# Covering a Greasy Patch on a Tautomerase-Family Protein

The target is a tautomerase family protein from Actinomycetes. The surface in question is largely apolar: valines, isoleucines, leucines, alanines and the aromatic rings of Phe12 and Phe43. A few serines, Arg30 and Asp41 lie among them, along with backbone groups that can hydrogen-bond. The chemical problem is to cover the greasy part with side chains that fit, while giving polar groups suitable partners.

The binder is a nanobody, which meets the target through three loops: CDR1, CDR2 and CDR3. Both proteins are numbered sequentially along the chains shown here, not by an antibody scheme. All structures and outcomes below are computed; nobody has measured them.

Target sequence: MPAQASAPSVTFGIKEAAFSRPDADEIVARLVSGVTDAIVDVFGERVRDGVTVELVGTPAGRTGIGGVVVTS

Starting nanobody, the first current lead: QVQLQESGGGLVQAGGSLRLSCAASGSTSSIIMMGWYRQAPGKQRELVAVILDDLIHSADSVKGRFTISRDNAKNTVYLQMDSLRPEDTAVYYCNALAVSSGVEKYWGQGTQVTVSS

In silico complex, binder last:
Amino acid sequence: MPAQASAPSVTFGIKEAAFSRPDADEIVARLVSGVTDAIVDVFGERVRDGVTVELVGTPAGRTGIGGVVVTS
Amino acid sequence: QVQLQESGGGLVQAGGSLRLSCAASGSTSSIIMMGWYRQAPGKQRELVAVILDDLIHSADSVKGRFTISRDNAKNTVYLQMDSLRPEDTAVYYCNALAVSSGVEKYWGQGTQVTVSS
């Protein structure tokens, strides 16, 4: 029986303040859908039901890029 | 804001090899997927290969000949192109999918690959 291919799984940070907006649920839905669509566009429709998208709120000053802390 | 810089293109004879590099800078932690597309004159831009973590997808026309890889420490993706054919002649573009407040696609300026017979 062939090994089942790993499903795409993405976790990314967004600014924590985005979750406090009145339209936060809509923003999250758009991000999840948009990322899922982009992944499926590349990897094919068969992966869609297995795509996992996780959003993590990141406070200002808690992201590092290239070894440097981003202030926003 | 993500900036992408391609390098490694050039002229090569059929059967030869080239290695393309794409270095990402700026908000690189927001990048979730990177890849290569190509466009020959008068044709639509087409997917060549994409990498998302451990997952790789390549166009059927390049499977077995082109290999995409990533060096996370340098935020750089590579396209190793072997057994090149004249039909691989195109401008090759690096692409990155990034997520911050929205889903954004970034493109490099492109690097020319010319395969002579």

In this lead, Ile32 and Met33 of CDR1, Val50, Leu52, Leu55 and His57 of CDR2, and Leu97, Val99 and Val103 of CDR3 all pack against the target.

## Where CDR1 and CDR2 meet the target

The first mutant carries M33T and L55G. In the lead, Met33 packs against the target's Val42, and Leu55 against its Ser6, Pro8 and Phe43. The mutant is a poorer predicted binder, so the lead stands. Neither Thr33 nor Gly55 is placed with confidence, so their contacts remain unknown. A likely reason is that both replacements are smaller and cover less apolar surface.

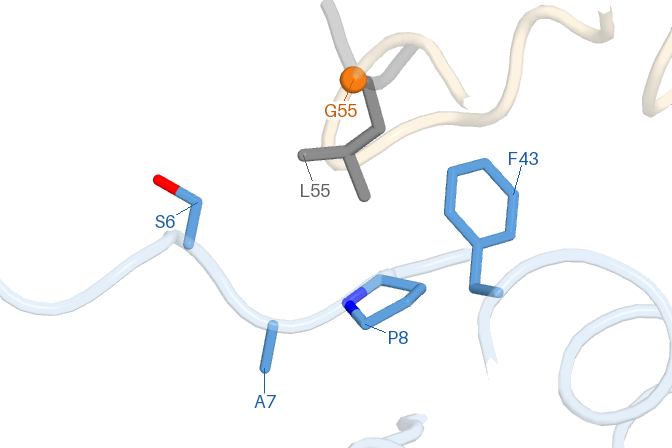
L55G in CDR2, with the old side chain in gray, the new residue in orange and the target's Ser6, Ala7, Pro8 and Phe43 in blue. These views use one predicted model apiece and draw its polar contacts as dashes; the text counts only contacts that most of the models share.

The next mutant combines T28I with I32L, both in CDR1. Thr28 has no lasting contact with the target; Ile32 packs on the target's Val10 and Val35. The pair is predicted to be harmless, about level with the lead, and is not carried forward. Leu32 now reaches Val10, Phe12 and Ile39, while Ile28 still finds no steady partner. Met33 gains Ala38 and the framework residue Leu47 gains Val42, but Leu55 loses Ser6. Leucine and isoleucine are equally large and apolar, which probably explains the small effect.

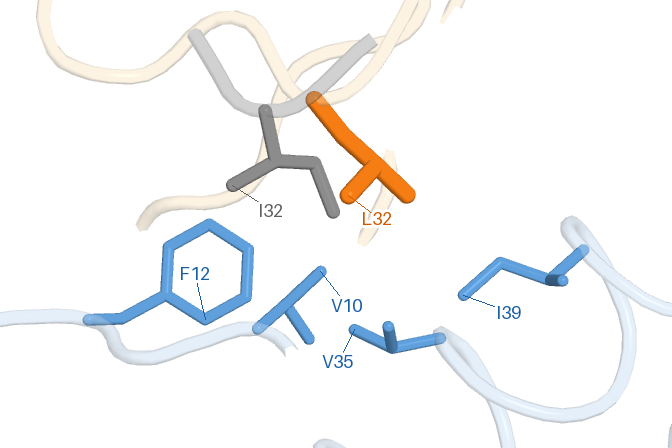
I32L in CDR1, drawn with the target's Val10, Phe12, Val35 and Ile39.

I32L returns in another mutant, this time with G102Y in CDR3. Gly102 makes only slight contact with the target's Leu31. Predicted affinity is essentially unchanged, and the lead is kept. Leu32 packs on Val10 alone, and Tyr102 touches Leu31 as lightly as glycine did. Met33, Leu47 and Val103 gain contacts with Ala38, Val42 and Leu31 respectively, and Leu55 again loses Ser6. These gains and losses may simply cancel.

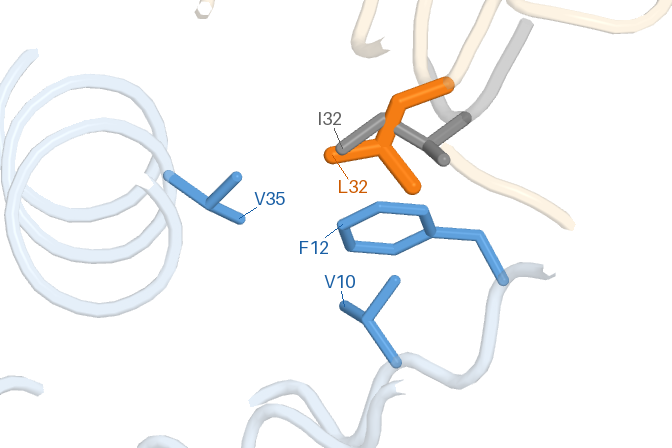
I32L in CDR1, drawn with the target's Val10, Phe12 and Val35.

## CDR2 position 57 and the tip of CDR3

Here H57R is paired with S101L. His57 packs on the target's Val42 and Phe43, and Ser101 lightly touches Leu31. This mutant is a better predicted binder and becomes the current lead. Arg57 keeps both packing contacts, and its side chain adds a hydrogen bond to the backbone of Val42. Leu101 makes light contact with Ala18, Ile27 and Leu31, while Leu55 loses Ser6. The added hydrogen bond is a plausible source of the gain, but S101L may share the credit.

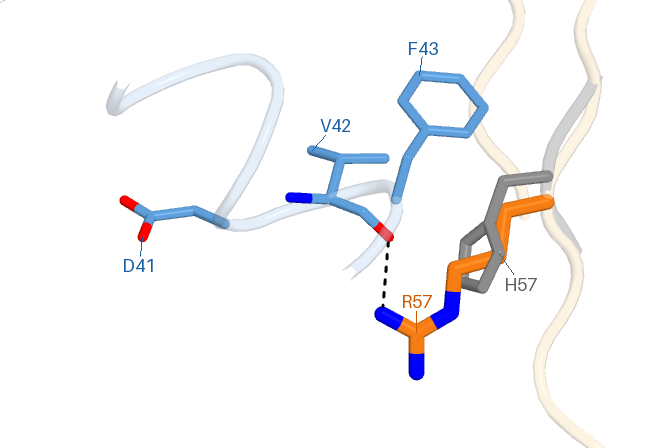
H57R in CDR2, drawn with the target's Asp41, Val42 and Phe43.

In the next mutant, I56E joins K105F. Ile56 only grazes the target's Phe43, and Lys105 has no steady contact. The mutant comes out behind in the prediction, and the lead is retained. Glu56 still only grazes Phe43, whereas Phe105 now packs on Ala38; Val50 gains Phe43 and Val99 gains Leu31. The added contacts do not explain the loss. One possibility is that a charged glutamate sits poorly beside an aromatic ring.

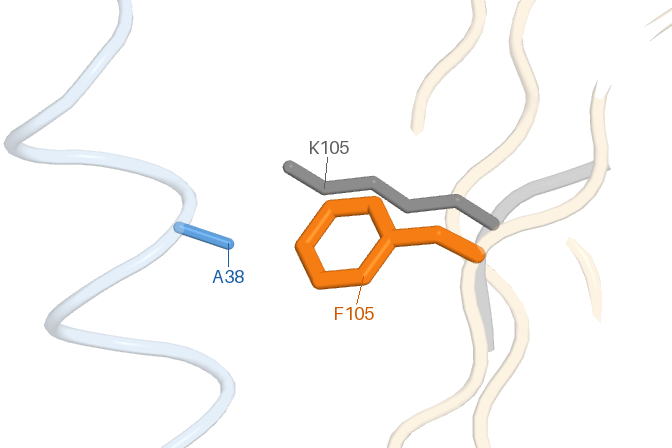
K105F in CDR3, drawn with the target's Ala38.

R57I and L101V are tested together. Arg57 holds its side-chain hydrogen bond to Val42's backbone and packs on Val42 and Phe43; Leu101 lightly touches Ala18, Ile27 and Leu31. The combination is predicted to be harmful and is dropped. Neither new side chain has a confident position, but isoleucine cannot make arginine's side-chain hydrogen bond, which may be part of the cost.

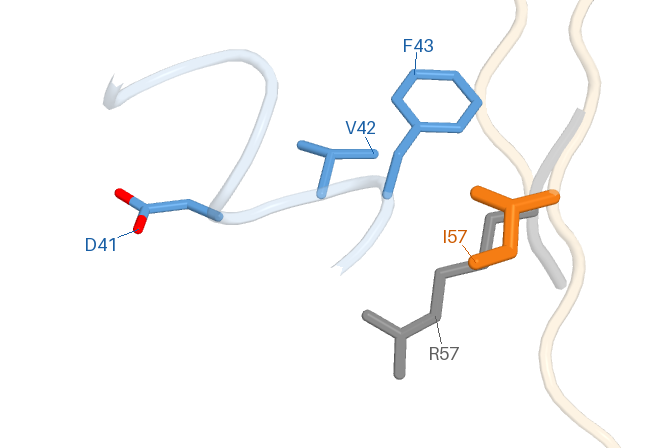
R57I in CDR2, drawn with the target's Asp41, Val42 and Phe43.

Two neighbors at the loop tip change in the following mutant: L101G and G102D. Leu101 has its three light contacts, and Gly102 its slight one with Leu31. The prediction puts the mutant level with the lead, which stays in place. Gly101 keeps only Leu31, Asp102 lightly touches Arg30 and Leu31, and Val99 loses Val35. The attraction between a negative aspartate and the positive Arg30 may offset what the smaller Gly101 gives up.

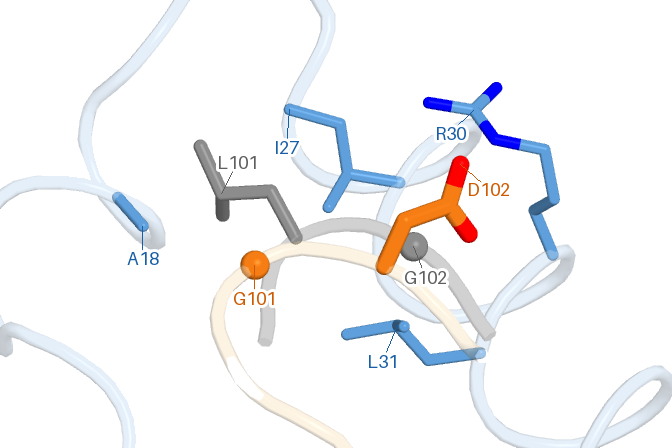
L101G and G102D in CDR3, drawn with the target's Ala18, Ile27, Arg30 and Leu31.

L101G appears again, now beside R57H, which restores the original histidine in place of the hydrogen-bonding arginine. This mutant is expected to be a weaker binder, so Arg57 and Leu101 remain. His57 still packs on Val42 and Phe43, but the hydrogen bond is gone. Gly101 touches only Leu31, and Val99 loses Val35. Since L101G is level with the lead when paired with G102D, suspicion falls on the loss of arginine, though this does not isolate it.

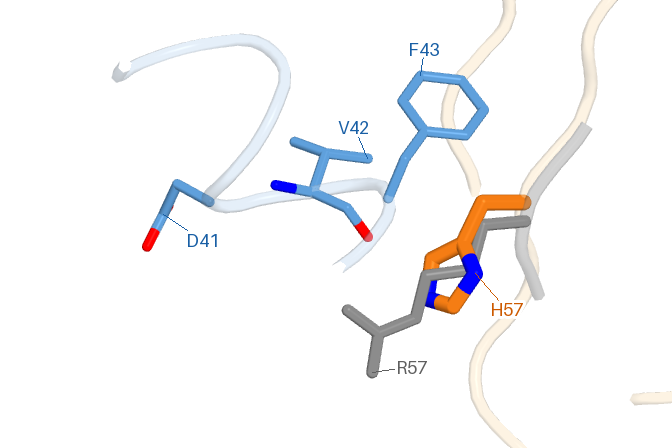
R57H in CDR2, drawn with the target's Asp41, Val42 and Phe43.

## Across all three loops

M33L and I56F make up the next mutant. Met33 packs on Val42, and Ile56 barely reaches Phe43. Predicted affinity decreases, and both mutations are left out. Leu33 spreads light contact over Ile39, Val42 and Phe43, and Phe56 reaches Phe43 no better than isoleucine did. Val50 gains Phe43, but Arg57 no longer packs on Val42. Leucine's different shape may suit this spot less well than methionine's.

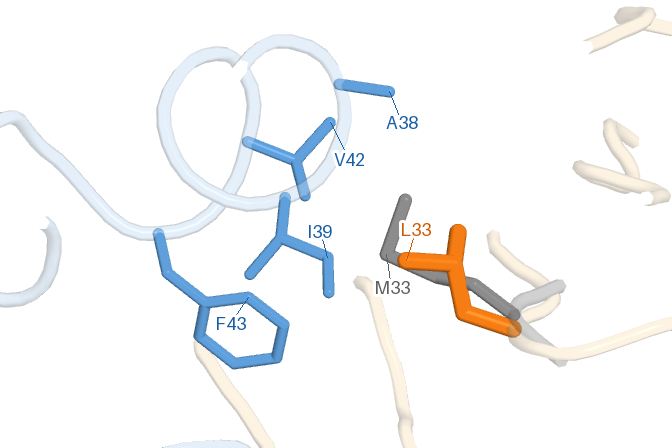
M33L in CDR1, drawn with the target's Ala38, Ile39, Val42 and Phe43.

V50A is combined with L101T. Val50 packs on Val42, and Leu101 makes its light contacts with Ala18, Ile27 and Leu31. The mutant matches the lead in the prediction and does not replace it. Ala50 lightly touches Val42 and Phe43, and Thr101 keeps only Leu31. Met33 gains Phe43 while Ile32 loses Val35. Met33's extra packing may compensate for the smaller alanine.

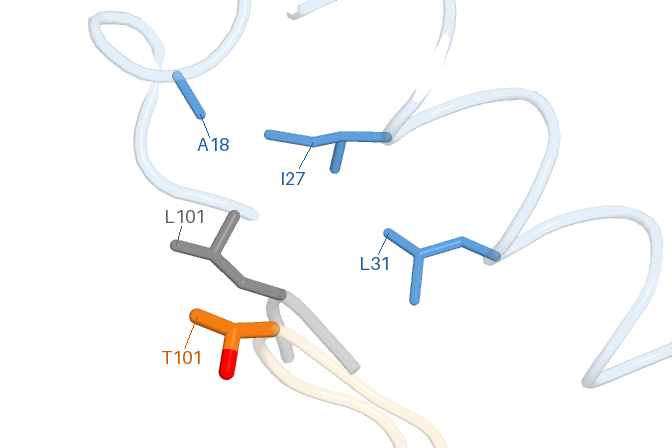
L101T in CDR3, drawn with the target's Ala18, Ile27 and Leu31.

Two tyrosines enter together through I32Y and L55Y. Ile32 packs on Val10 and Val35, Leu55 on Pro8 and Phe43. The result is no clear change in predicted affinity, and the lead is unaltered. Tyr32 packs on Phe12 and Val35. Tyr55 packs on Ser6, Ala7, Pro8 and Phe43, with hydrogen bonds to Ser6 and to the backbone of Ser6 and Ala7. Leu52 gains Pro8, and Val99 exchanges Val35 for Leu31, while Leu97 loses Ala38. Those losses may offset the new polar contacts.

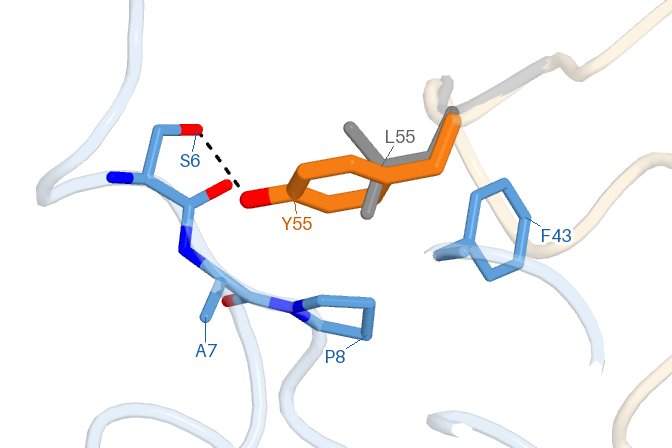
L55Y in CDR2, drawn with the target's Ser6, Ala7, Pro8 and Phe43.

The next pair is M33G and G102F. Met33 packs on Val42; Gly102 slightly touches Leu31. The mutant is a poorer predicted binder and is set aside. Gly33 has no steady contact, although Phe102 packs on Arg30. Elsewhere, Ile32 trades Val10 for Phe12, Val99 trades Val35 for Leu31, Asp53 gains Val10 and Leu52 loses Phe43. Glycine has no side chain to fill methionine's place, a likely cost that Phe102 does not make up.

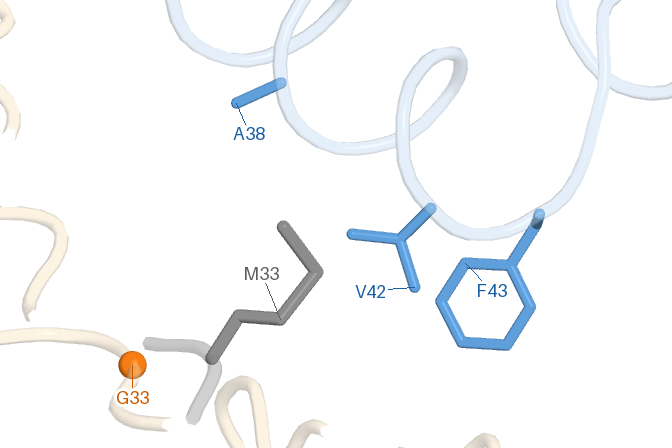
M33G in CDR1, drawn with the target's Ala38, Val42 and Phe43.

L55I and V99Y come next. Leu55 packs on Pro8 and Phe43, Val99 on Phe12 and Val35. The prediction drops sharply: this is expected to be a much weaker binder, and the lead is kept. Neither new side chain is confidently placed, so the contacts cannot show why. Tyrosine is far bulkier than valine and may not fit at position 99, but the share owed to L55I is unknown.

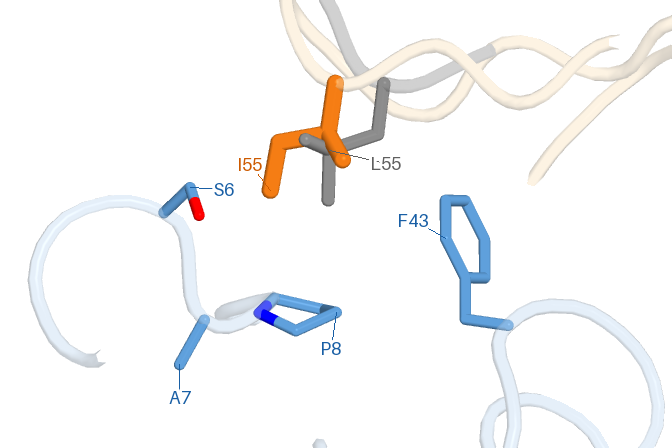
L55I in CDR2, drawn with the target's Ser6, Ala7, Pro8 and Phe43.

## The CDR3 stretch from 99 to 103

G102F is now paired with V103I. Gly102 slightly touches Leu31, and Val103 packs on Gly34. The mutant comes out ahead in the prediction and becomes the current lead. Ile103 packs on Leu31, Gly34 and Val35, and Phe102 lightly touches Arg30 and Leu31; Ile32 loses Val35. Isoleucine's slightly larger apolar side chain probably helps cover this patch, though the two mutations are not separated.

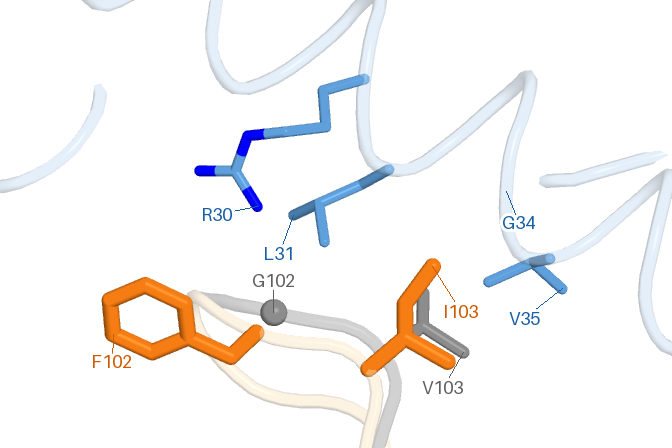
V103I and G102F in CDR3, drawn with the target's Arg30, Leu31, Gly34 and Val35.

I103L is tried with I56F. Ile103 holds Leu31, Gly34 and Val35; Ile56 grazes Phe43. Predicted affinity falls, and Ile103 stays. Leu103 keeps Gly34 and Val35 but loses Leu31, while Phe56 still only grazes Phe43. Ile32, Leu47 and Val50 gain Val35, Val42 and Phe43 in turn; Leu97 loses Ala38 and Val99 loses Val35. Leucine is the same size as isoleucine but shaped differently, which may matter here.

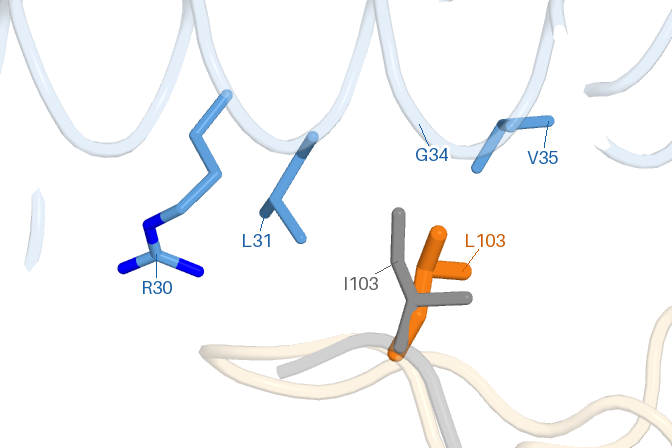
I103L in CDR3, drawn with the target's Arg30, Leu31, Gly34 and Val35.

I56F also accompanies L101R. In this lead, Leu101 makes a hydrogen bond through its backbone to the target's Arg30, and Ile56 grazes Phe43. The pair is predicted to be harmful and is not adopted. Arg101 lies close to the target's Arg21, and repulsion between the two positive charges is a plausible cause. Phe56 changes little itself; Leu47 gains Val42 and Val50 gains Phe43, but Arg57 stops packing on Val42.

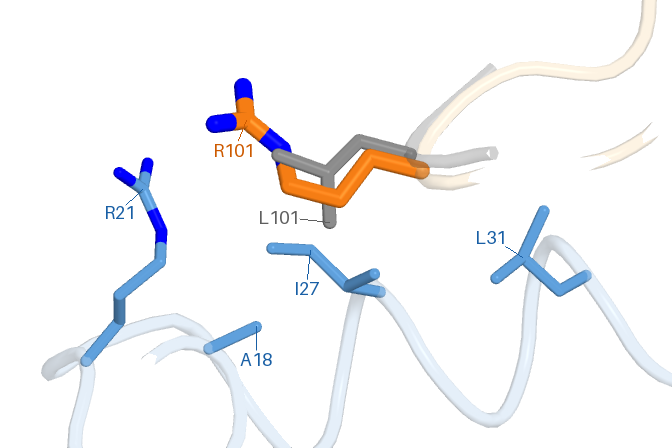
L101R in CDR3, drawn with the target's Ala18, Arg21, Ile27 and Leu31.

The following mutant has I56A and V99T. Ile56 grazes Phe43, and Val99 packs on Phe12 and Val35. It is expected to be a weaker binder than the lead, which remains. Thr99 keeps Phe12 but loses Val35, and Ala56 still grazes Phe43. Ile32, Leu47 and Val50 gain Val35, Val42 and Phe43, while Arg57 loses its packing on Val42. Threonine puts a polar hydroxyl in an apolar setting, a possible penalty.

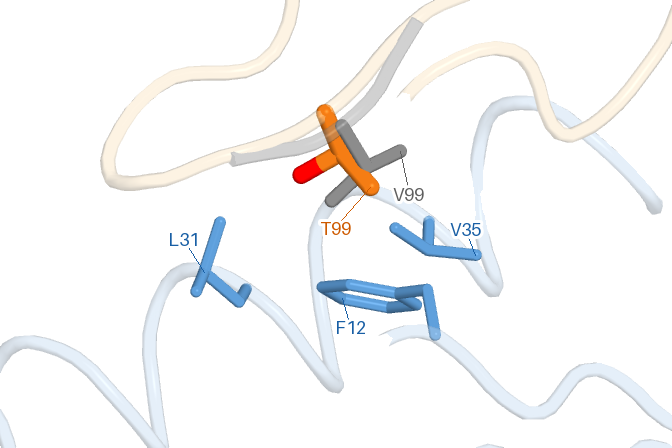
V99T in CDR3, drawn with the target's Phe12, Leu31 and Val35.

## CDR2 beside the base of CDR3

L55F and K105Y are introduced together. Leu55 packs on Pro8 and Phe43; Lys105 has no steady contact. The mutant is a better predicted binder and takes over as the current lead. Phe55 packs on Ser6, Ala7, Pro8 and Phe43, and Tyr105 lightly touches Ala38. Leu52 gains Pro8, while Leu97 loses Ala38. Phenylalanine's larger aromatic surface plausibly accounts for the broader coverage, but K105Y may also contribute.

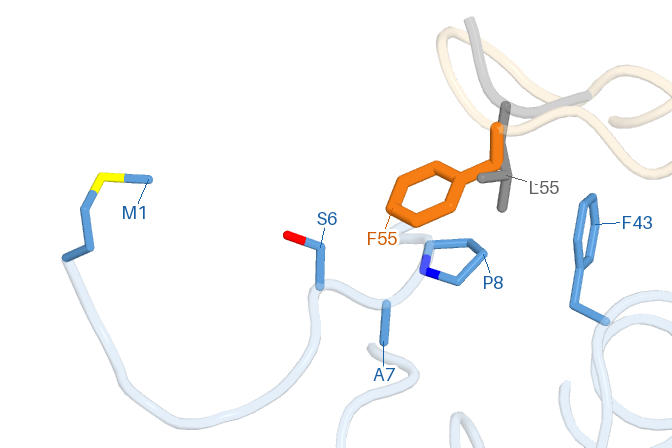
L55F in CDR2, drawn with the target's Met1, Ser6, Ala7, Pro8 and Phe43.

D53Y is joined by V99L. Asp53 slightly touches the target's Ser9, and Val99 packs on Phe12 and Val35. The mutant falls behind in the prediction, leaving the lead intact. Yet Tyr53 packs on Val10, and Leu99 adds Leu31 to valine's two partners. The contacts do not explain this result.

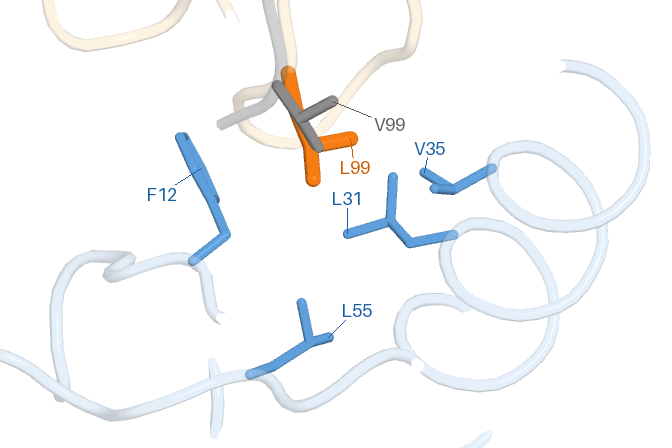
V99L in CDR3, drawn with the target's Phe12, Leu31, Val35 and Leu55.

## The overall best design

The best design is the lead carrying H57R, S101L, G102F, V103I, L55F and K105Y. It is predicted to be a much stronger binder than the starting nanobody, with moderate confidence in its modelled interface.

Final nanobody: QVQLQESGGGLVQAGGSLRLSCAASGSTSSIIMMGWYRQAPGKQRELVAVILDDFIRSADSVKGRFTISRDNAKNTVYLQMDSLRPEDTAVYYCNALAVSLFIEYYWGQGTQVTVSS

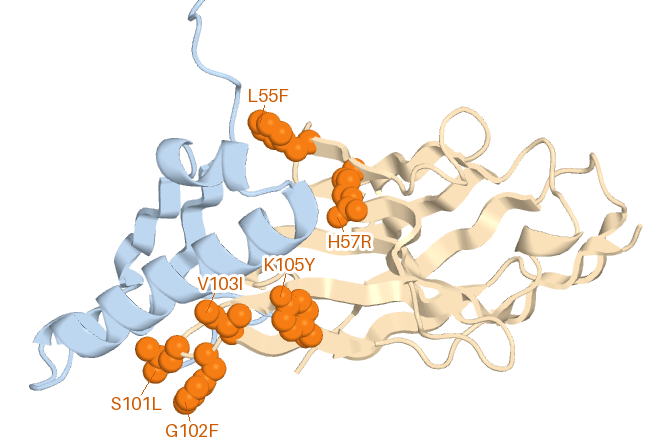
The whole final complex, with the target in pale blue, the binder in pale orange and the side chains that differ from the start shown as orange spheres.

## What this target wants from a binder

The predictions favor an apolar interface with a few well-placed polar contacts. In CDR2, position 55 favors a large aromatic: phenylalanine belongs to a winning pair, tyrosine to a level one, and glycine and isoleucine to losing ones. Position 57 favors arginine, which packs on Val42 and Phe43 and hydrogen-bonds to the backbone of Val42. Position 56 is best left as isoleucine, since every mutant that changes it loses, though always with a partner mutation.

In CDR1, methionine at 33 is worth keeping; threonine, leucine and glycine all appear in losing pairs. Position 32 tolerates leucine or tyrosine. In CDR3, valine at 99 is favored over tyrosine, threonine and leucine, and isoleucine at 103 over valine or leucine. Position 101 is more permissive, but a positive charge near Arg21 looks unwise.

Because the mutations always come in pairs, these are leanings, not isolated effects. More contacts do not guarantee a better prediction either. The safest guide is to match apolar surface with side chains of the right size, satisfy exposed backbone groups, and avoid placing like charges together.